The antibody covered a largely helical face of an Smr domain-containing protein from Mycoplasmatota, where a hydrophobic patch lay among polar side chains and adjoining loops.

Target sequence, possibly one domain of the protein: MRFKIDLHGYNVEQALSKLILGLFQAKEQDYDYLEIITGKGTGAMQVTVEQFLEDENLEYYIEREGCYIVNLSYYGDSDYID

Starting antibody Fv: VH: EVQLVESGGGLVQPGGSLRLSCAASEFTISKYFMSWVRQAPGKGLEWVSVIVLRSKTYYADSVKGRFTISRDNSKNTLYLQMNSLRAEDTGVYYCARGFDPPLEYWGQGTLVTVSS VL: DIQMTQSPSSLSASVGDRVTITCQASQDIRKFLNWYQQKPGKAPKLLIFDATTLQTGVPSRFSASGSGTDFTFTISSLQPEDIATYYCHQDILITNTFGQGTRLEIK

Folding the sequences together gives this model.
């Protein structure tokens, strides 16, 4: 149902790599939602996640502080998979 | 069995260009992260580039702006376009399939020599 | 960028010896550390991924441990066919990097 990417303990550069890999894996495994967890009080990580989602043209909503939800079913495979 | 076969290496003068090819068999390259890794004579391994999604490519700083990774899914082939070649680009170039598990399959390599 | 430093740069050991190679990362890479073997004139071969997991078909004399910044690769009883250069490799970043290599020779 939800593919979870937990960014606790990663720095910003590592988090970007995890986000790229996780988006690819979530679509390949046919998940409907991507759940991205940054944790509370992680402003740099929250900016990083928001920038990533904007760069990928993915709409998101914040379920709670430090938790981003993306509905992957809005996007076809061609939007971010070859 | 999974196979990767590089070709297109050769002797080229500094400032020249070369295009490397990597033909893949027994898997669909568009479903995997595909990388180029090089090795200068007598030296260690150096990651060069990776293509993850059709539109997303990443490069080592030493080759940014000069090298372009790409693939042709209809030919199941990975490419490395190398422009503005320098002597320090000399080495064996491998293509590899990787990320889960990382760099699991490697080709035999193709030699690129950049000298006057 | 993440710097990967191997020790030693080379070593020589006898058949049956226990061989240990270390790898240090310039930042915490958790368990995103892999080990490769490269025999002379051949492409590298993946031996160990995720710091400790043996690739299918790799003999059990090979093992590895560690997390964070300090990692260890071990051959429990060196065999003649283990002559190679060994590389550690981080893939916590897309811009992945290799250690400088450790050349292993047999006396």
């Amino acid at each position: 149902m939800r593919f979870k990417i937990d960014l606790h303990g990663y720095n910003v550069e590592q988090a970007l790599s995890k986000l790229i890999l996780g988006l690819f894996q979530a679509k390949e495994q046919d998940y409907d939602y991507l759940e991205i967890i940054t944790g509370k009080g992680t402003g740099a990580m929250q900016v990083t996640v928001e920038q990533f989602l904007e760069d990928e043209n993915l709409e998101y909503y914040i379920e709670r502080e430090g938790c981003y939800i993306v509905n992957l079913s809005y996007y076809g495979d061609s939007d971010y998979i070859d | 069995e999974v196979q990767l076969v590089e070709s297109g290496g050769g002797l080229v003068q500094p400032g020249g260009s070369l295009r490397l090819s990597c033909a893949a068999s027994e898997f669909t390259i568009s479903k995997y992260f595909m990388s180029w890794v090089r090795q200068a004579p007598g030296k260690g391994l150096e990651w060069v580039s990776v293509i993850v999604l059709r539109s997303k490519t990443y490069y080592a700083d030493s080759v940014k702006g000069r090298f372009t990774i790409s693939r042709d899914n209809s030919k199941n082939t990975l490419y490395l376009q190398m422009n503005s070649l320098r002597a320090e680009d000399t080495g064996v170039y491998y293509c590899a399939r990787g990320f889960d598990p990382p760099l699991e399959y490697w080709g035999q390599g193709t030699l690129v020599t950049v000298s006057s | 960028d993440i710097q990967m430093t191997q020790s030693p740069s080379s070593l020589s050991a006898s058949v049956g010896d226990r061989v240990t190679i270390t790898c240090q990362a310039s930042q915490d890479i958790r368990k995103f550390l892999n080990w490769y073997q490269q025999k002379p004139g051949k492409a590298p071969k993946l031996l160990i991924f995720d710091a400790t997991t043996l690739q299918t078909g790799v003999p059990s004399r090979f093992s590895a441990s560690g997390s964070g910044t300090d990692f260890t690769f071990t051959i429990s009883s060196l065999q003649p066919e283990d002559i190679a250069t060994y590389y550690c490799h981080q893939d916590i970043l897309i811009t992945n990097t290799f250690g400088q290599g450790t050349r292993l020779e047999i006396k």

All structures were predicted, and effects on binding were estimated by scoring their interfaces, not measured. Numbering ran sequentially along each chain, without an antibody scheme.

In the starting model, heavy-chain Phe33, Leu53, Tyr58 and Phe99 covered the target patch of Ile20, Leu21 and Phe24, while heavy-chain Lys56 and Arg71 formed salt bridges with target Glu56 and Asp82, respectively. The light-chain loops CDR-L1 and CDR-L3 lay over target residues from His8 to Ile20. This design was the first baseline.

Step 1 combined heavy-chain p.Leu53Gly/p.Ser55Gly/p.Pro102Gly with light-chain p.Ile94Thr and was inferior by the score. Heavy-chain Leu53 had rested on target Phe24 and Tyr80, and light-chain Ile94 on target Ser17 and Ile20; the other two had no steady contacts. The variant could not be placed reliably. Lost hydrophobic surface and more flexible loops were both plausible causes.

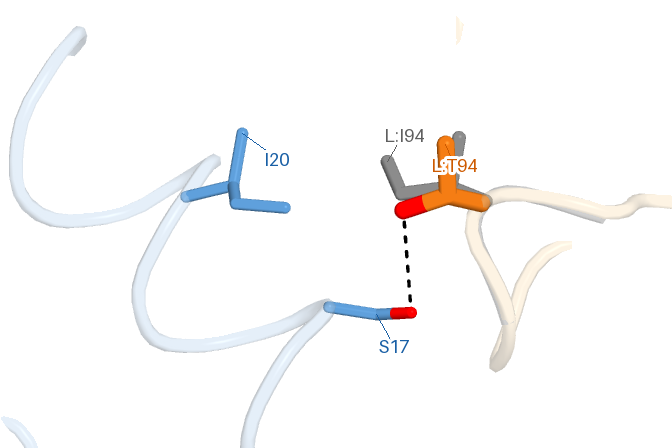
Light-chain p.Ile94Thr beside target Ser17 and Ile20, with the old side chain gray, the new one orange and target residues blue. The close-ups each come from a single predicted structure, whose polar contacts are dashed; the discussion ignores those that don't recur across predictions.

Step 2, light-chain p.Ile92His, was far inferior by the score. In CDR-L3, the isoleucine had fitted against target Tyr10 and Gln14, whereas histidine left the docking uncertain. This suggested that a flat, polar ring was a poor substitute for a branched aliphatic side chain there.

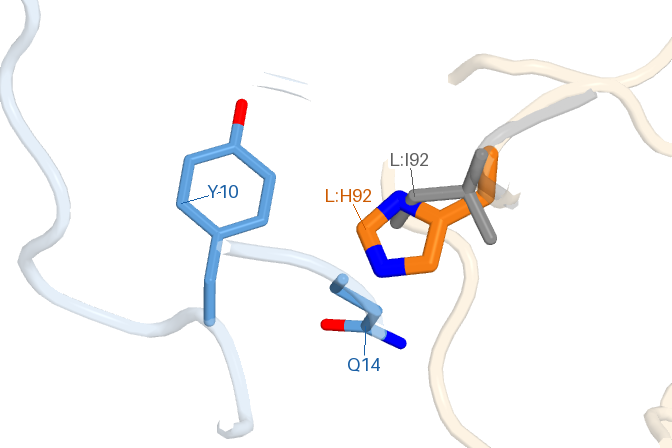
Light-chain p.Ile92His overlaid on the baseline pose, with target Tyr10 and Gln14.

Step 3 introduced heavy-chain p.Glu104Gln, and the score was essentially unchanged. Neither side chain at this CDR-H3 position engaged the target consistently, which probably made the charge dispensable. The baseline kept glutamate.

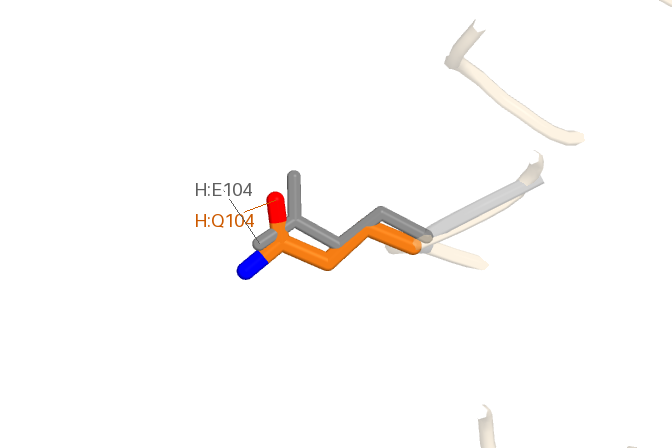
Heavy-chain p.Glu104Gln, with no target residue near enough to draw.

In step 4, light-chain p.Asp28Tyr/p.Leu93Ser proved far inferior to the baseline. The backbone of light-chain Asp28 had hydrogen-bonded to target Gln14, and light-chain Leu93 had lain against target Glu13 and Gln14. No dependable pose emerged. Serine may have provided too little packing, or tyrosine may have disturbed CDR-L1.

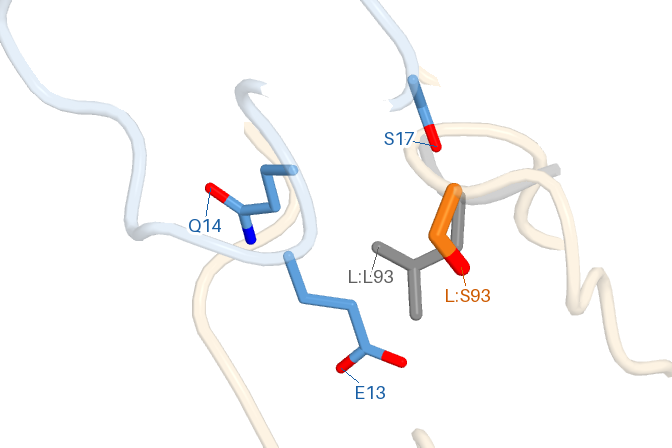
Light-chain p.Leu93Ser overlaid on the baseline pose, with target Glu13, Gln14 and Ser17.

Step 5, heavy-chain p.Leu53Val/p.Phe99Tyr, scored about level with the baseline and was not retained. The shorter valine kept target Phe24 but lost Tyr80. The new tyrosine preserved contact with target Leu21 and added packing and a hydrogen bond to target Gln25. Loss and gain may have cancelled, or both may have mattered little.

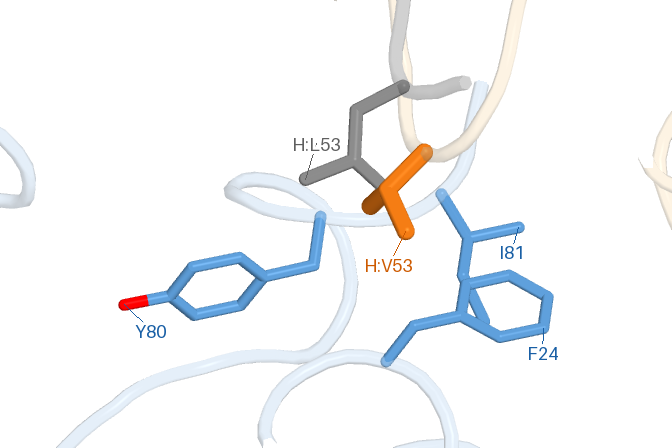
Heavy-chain p.Leu53Val near target Phe24, Tyr80 and Ile81.

Step 6 paired heavy-chain p.Arg54Lys with light-chain p.Leu93His and was far inferior by the score. The arginine had only grazed target Asp82, while the leucine had packed against target Glu13 and Gln14. The leucine's replacement therefore seemed the likelier cause, although there was no trustworthy complex to inspect.

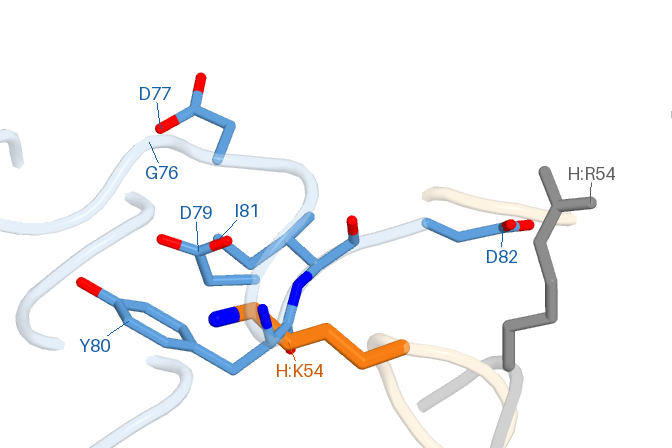
Heavy-chain p.Arg54Lys overlaid on the baseline pose, near target residues including Tyr80, Ile81 and Asp82.

With light-chain p.Thr95Arg, step 7 made no appreciable difference to the score. Threonine had brushed target Glu13, and arginine found no lasting partner despite that nearby negative charge. The mutation was set aside.

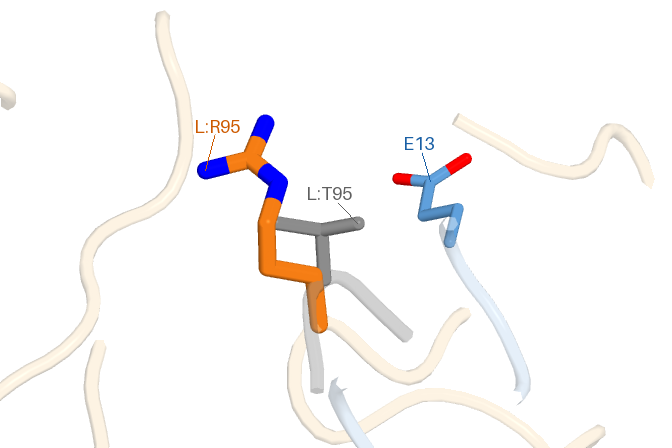
Light-chain p.Thr95Arg beside target Glu13.

Step 8, heavy-chain p.Lys31Arg, was comparable to the baseline, which stayed in place. Both basic side chains in CDR-H1 made only glancing contact with target Phe24 and Glu28. Light-chain Phe32 gained packing against target Lys18 without evident benefit.

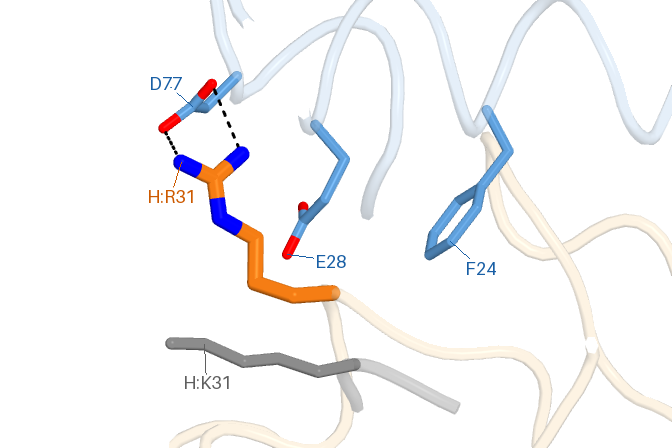
Heavy-chain p.Lys31Arg near target Phe24, Glu28 and Asp77.

Step 9 joined heavy-chain p.Lys31Phe to light-chain p.Leu93Tyr; by the score, it was far inferior. The lysine had been peripheral, whereas the leucine had sat against target Glu13 and Gln14. The variant's placement was unresolved. An aromatic ring may have been too bulky at the leucine's site, but that mutation was not isolated.

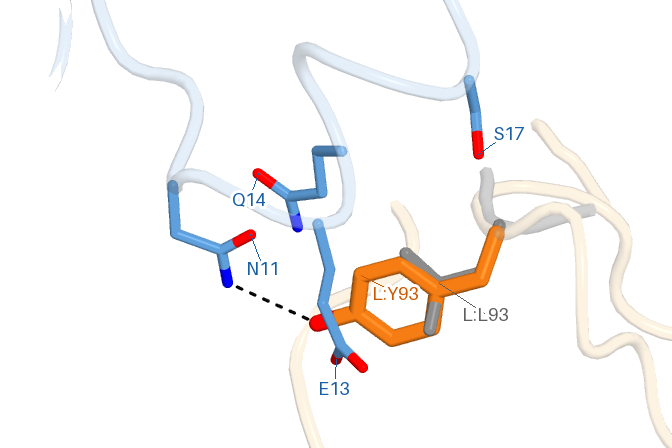
Light-chain p.Leu93Tyr near target Asn11, Glu13, Gln14 and Ser17.

Step 10, heavy-chain p.Phe33Leu, was superior by the score and became the baseline. Phenylalanine had pressed against target Leu21 and Phe24, while leucine only just reached Leu21. Light-chain Phe32 gained contact with target Lys18, but had also done so in step 8. The contacts did not explain the improvement; relief of crowding was one possibility.

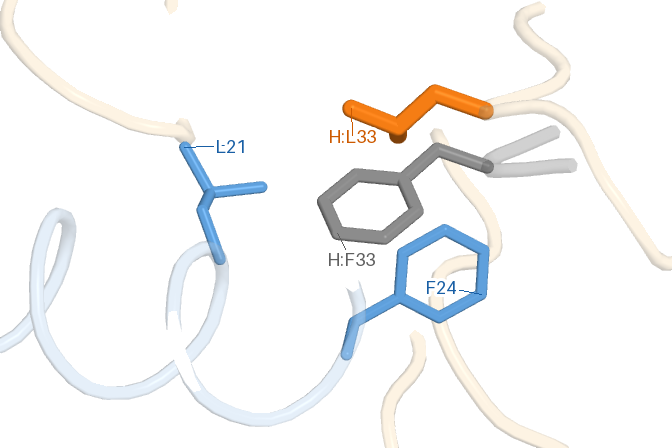
Heavy-chain p.Phe33Leu beside target Leu21 and Phe24.

In step 11, heavy-chain p.Lys31Asn/p.Phe99Glu was far superior by the score, and both mutations were carried forward. In the preceding baseline, the lysine had packed against target Glu28, and the phenylalanine against target Leu21 and Gln25. Asparagine merely skimmed target Phe24 and Glu28, while glutamate hydrogen-bonded to target Gln25. Heavy-chain Arg54 also gained contact with target Ile81. A carboxylate plausibly suited the glutamine's amide, but tyrosine had bonded to it in step 5 without a net gain, and neither mutation could be credited alone.

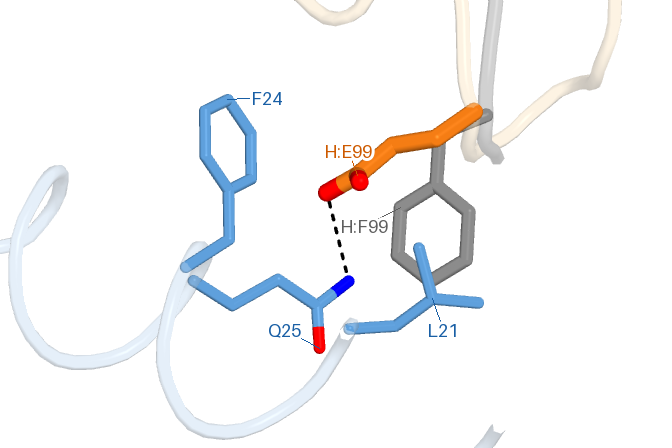
Heavy-chain p.Phe99Glu near target Leu21, Phe24 and Gln25.

Step 12 combined heavy-chain p.Ser30Gln/p.Leu33Val/p.Val52Asp with light-chain p.Leu93Tyr and was far inferior to the baseline. Heavy-chain Ser30 and Leu33 had made little or no contact, but heavy-chain Val52 had rested on target Phe24, and light-chain Leu93 on target Glu13 and Gln14. No convincing arrangement was predicted. A charge against the hydrophobic patch, or the bulky tyrosine, could have been responsible.

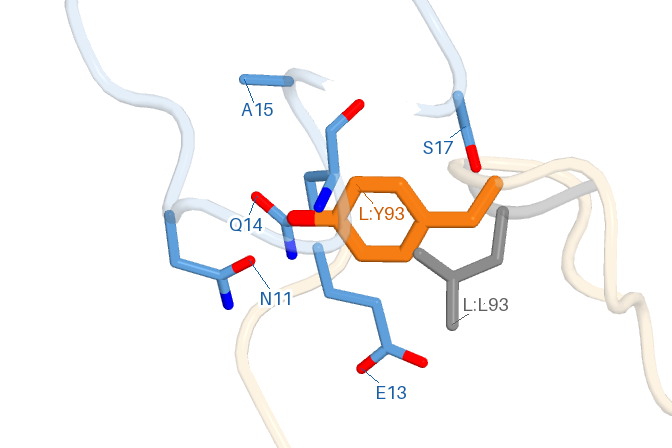
Light-chain p.Leu93Tyr overlaid on the baseline pose, near target residues including Glu13, Gln14 and Ser17.

Step 13 made heavy-chain p.Asp100Thr, which was inferior by the score. Aspartate had lacked a steady partner, and threonine added a hydrogen bond to target Gln25. However, heavy-chain Glu99 now lay near the like-charged target Glu28, and heavy-chain Arg54 lost a backbone hydrogen bond with target Asp82. These indirect costs apparently outweighed the new bond.

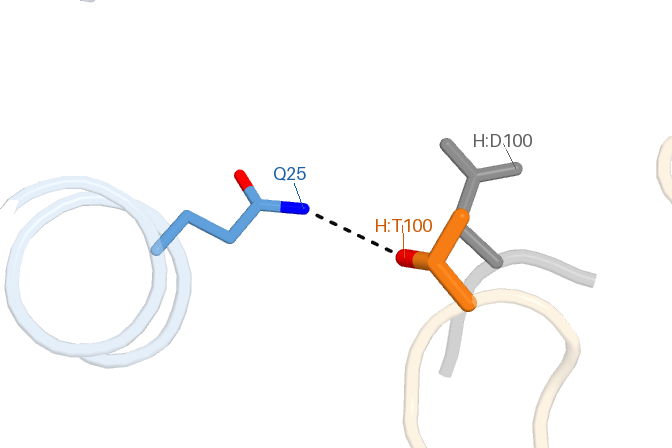
Heavy-chain p.Asp100Thr beside target Gln25.

Step 14, heavy-chain p.Asn31Lys/p.Leu33Phe/p.Glu99Phe/p.Asp100Asn, was far inferior by the score. Of the restored heavy-chain residues, Lys31 stayed peripheral, Phe33 met target Ile20 and Phe24, and Phe99 only grazed target Ser17, giving up the bond to target Gln25. The new asparagine contacted target Leu21. Hydrogen bonds were gained and lost elsewhere, while heavy-chain Val52 lost target Phe24 and light-chain Ile94 lost target Leu21. The two rings may have displaced their neighbours from the patch.

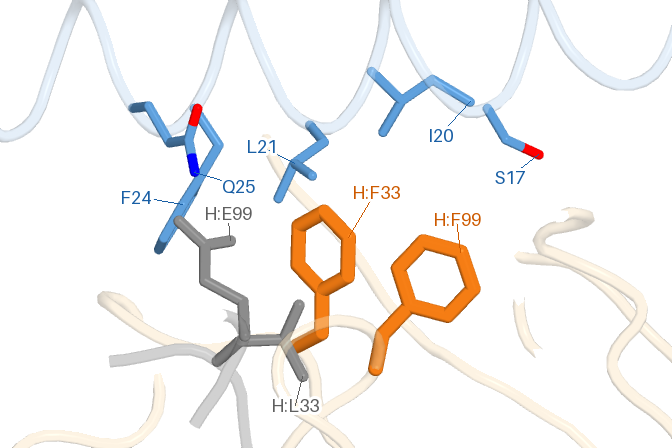
Heavy-chain p.Leu33Phe/p.Glu99Phe with target Ser17, Ile20, Leu21, Phe24 and Gln25.

Light-chain p.Lys31Asn/p.Ile92Leu, in step 15, gave a far inferior score. Light-chain position 31 had no steady contact before or after, while leucine kept target Gln14 but lost Tyr10. Light-chain Arg30 gained hydrogen bonds to target Gly9 and Tyr10, yet light-chain Gln27 lost its bond to target Asn11, and heavy-chain Arg54 lost target Ile81 and Asp82. Moving the side chain's branch point may have shifted the wider interface.

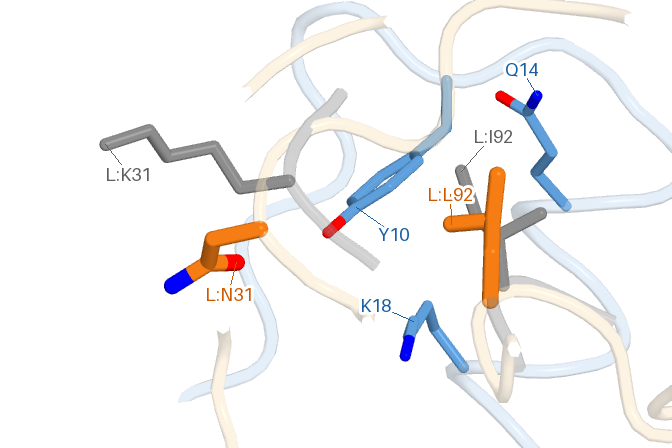
Light-chain p.Lys31Asn/p.Ile92Leu with target Tyr10, Gln14 and Lys18.

Step 16 combined heavy-chain p.Leu33Val/p.Leu53His/p.Gly98Tyr with light-chain p.Phe32Trp and was superior by the score, so all four entered the baseline. Valine packed against target Phe24, which its predecessor had only brushed, while histidine gave up that residue and kept target Tyr80. Tyrosine reached target Leu21 from a CDR-H3 position that had lacked a side chain. Tryptophan retained packing against target Tyr10 and Lys18 and added a hydrogen bond to Tyr10, something a phenyl ring could not supply. Light-chain Asp91 and Ile92 also gained backbone hydrogen bonds with target Lys18. Fuller coverage of the helix probably helped, but individual contributions remained unresolved.

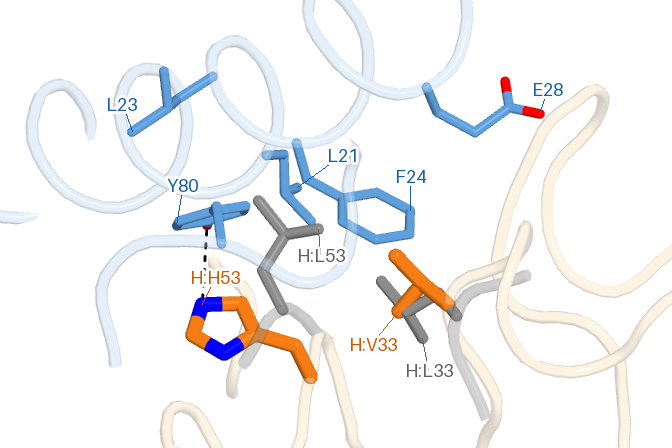
Heavy-chain p.Leu33Val/p.Leu53His with target Leu21, Leu23, Phe24, Glu28 and Tyr80.

Step 17 paired heavy-chain p.Asn31Lys with light-chain p.Ile92Leu and was far inferior to the baseline. Lysine turned a packing contact with target Glu28 into a salt bridge, and leucine preserved the isoleucine's contacts. Nearby, however, light-chain Gln27 and Asp28 lost hydrogen bonds to target Asn11 and Gln14, respectively, and light-chain Trp32 lost its packing against target Tyr10. As in step 15, leucine may have unsettled CDR-L1, although it was never tested alone.

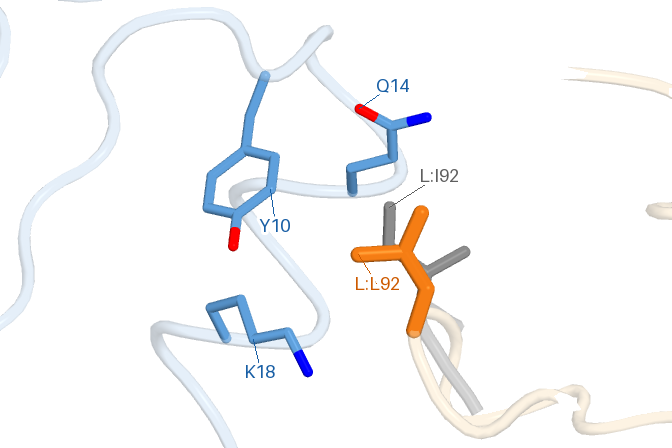
Light-chain p.Ile92Leu beside target Tyr10, Gln14 and Lys18.

The best design came from step 16 and was far superior to the start by the score, with a confidently predicted interface. It carried heavy-chain p.Lys31Asn/p.Phe33Val/p.Leu53His/p.Gly98Tyr/p.Phe99Glu and light-chain p.Phe32Trp.

Final sequence: VH: EVQLVESGGGLVQPGGSLRLSCAASEFTISNYVMSWVRQAPGKGLEWVSVIVHRSKTYYADSVKGRFTISRDNSKNTLYLQMNSLRAEDTGVYYCARYEDPPLEYWGQGTLVTVSS VL: DIQMTQSPSSLSASVGDRVTITCQASQDIRKWLNWYQQKPGKAPKLLIFDATTLQTGVPSRFSASGSGTDFTFTISSLQPEDIATYYCHQDILITNTFGQGTRLEIK

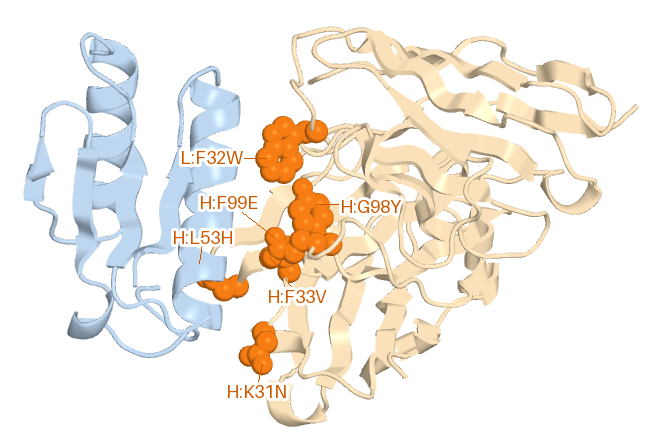
The final complex, with the target pale blue, the antibody pale orange and side chains changed from the start as orange spheres.

Over target Ile20, Leu21 and Phe24, the predictions favored compact aliphatic residues at heavy-chain positions 33 and 52, together with heavy-chain Tyr98. Around that patch they favored polar heavy-chain partners: Glu99 for target Gln25, Asn31 for target Glu28, His53 for target Tyr80 and Lys56 for target Glu56. Several of these were supported only in combination.

Along target Tyr10 to Leu21, the favored light chain kept aliphatic Ile92, Leu93 and Ile94, hydrogen bonds from Gln27 and Asp28, and an aromatic residue at position 32. The predictions argued against histidine at light-chain position 92, threonine at heavy-chain position 100 and phenylalanine at heavy-chain position 33. They also disfavored every combination that replaced light-chain Ile92 or Leu93, and the one that put several glycines into the heavy-chain loops. An added hydrogen bond or salt bridge did not ensure stronger predicted binding when established contacts elsewhere were lost.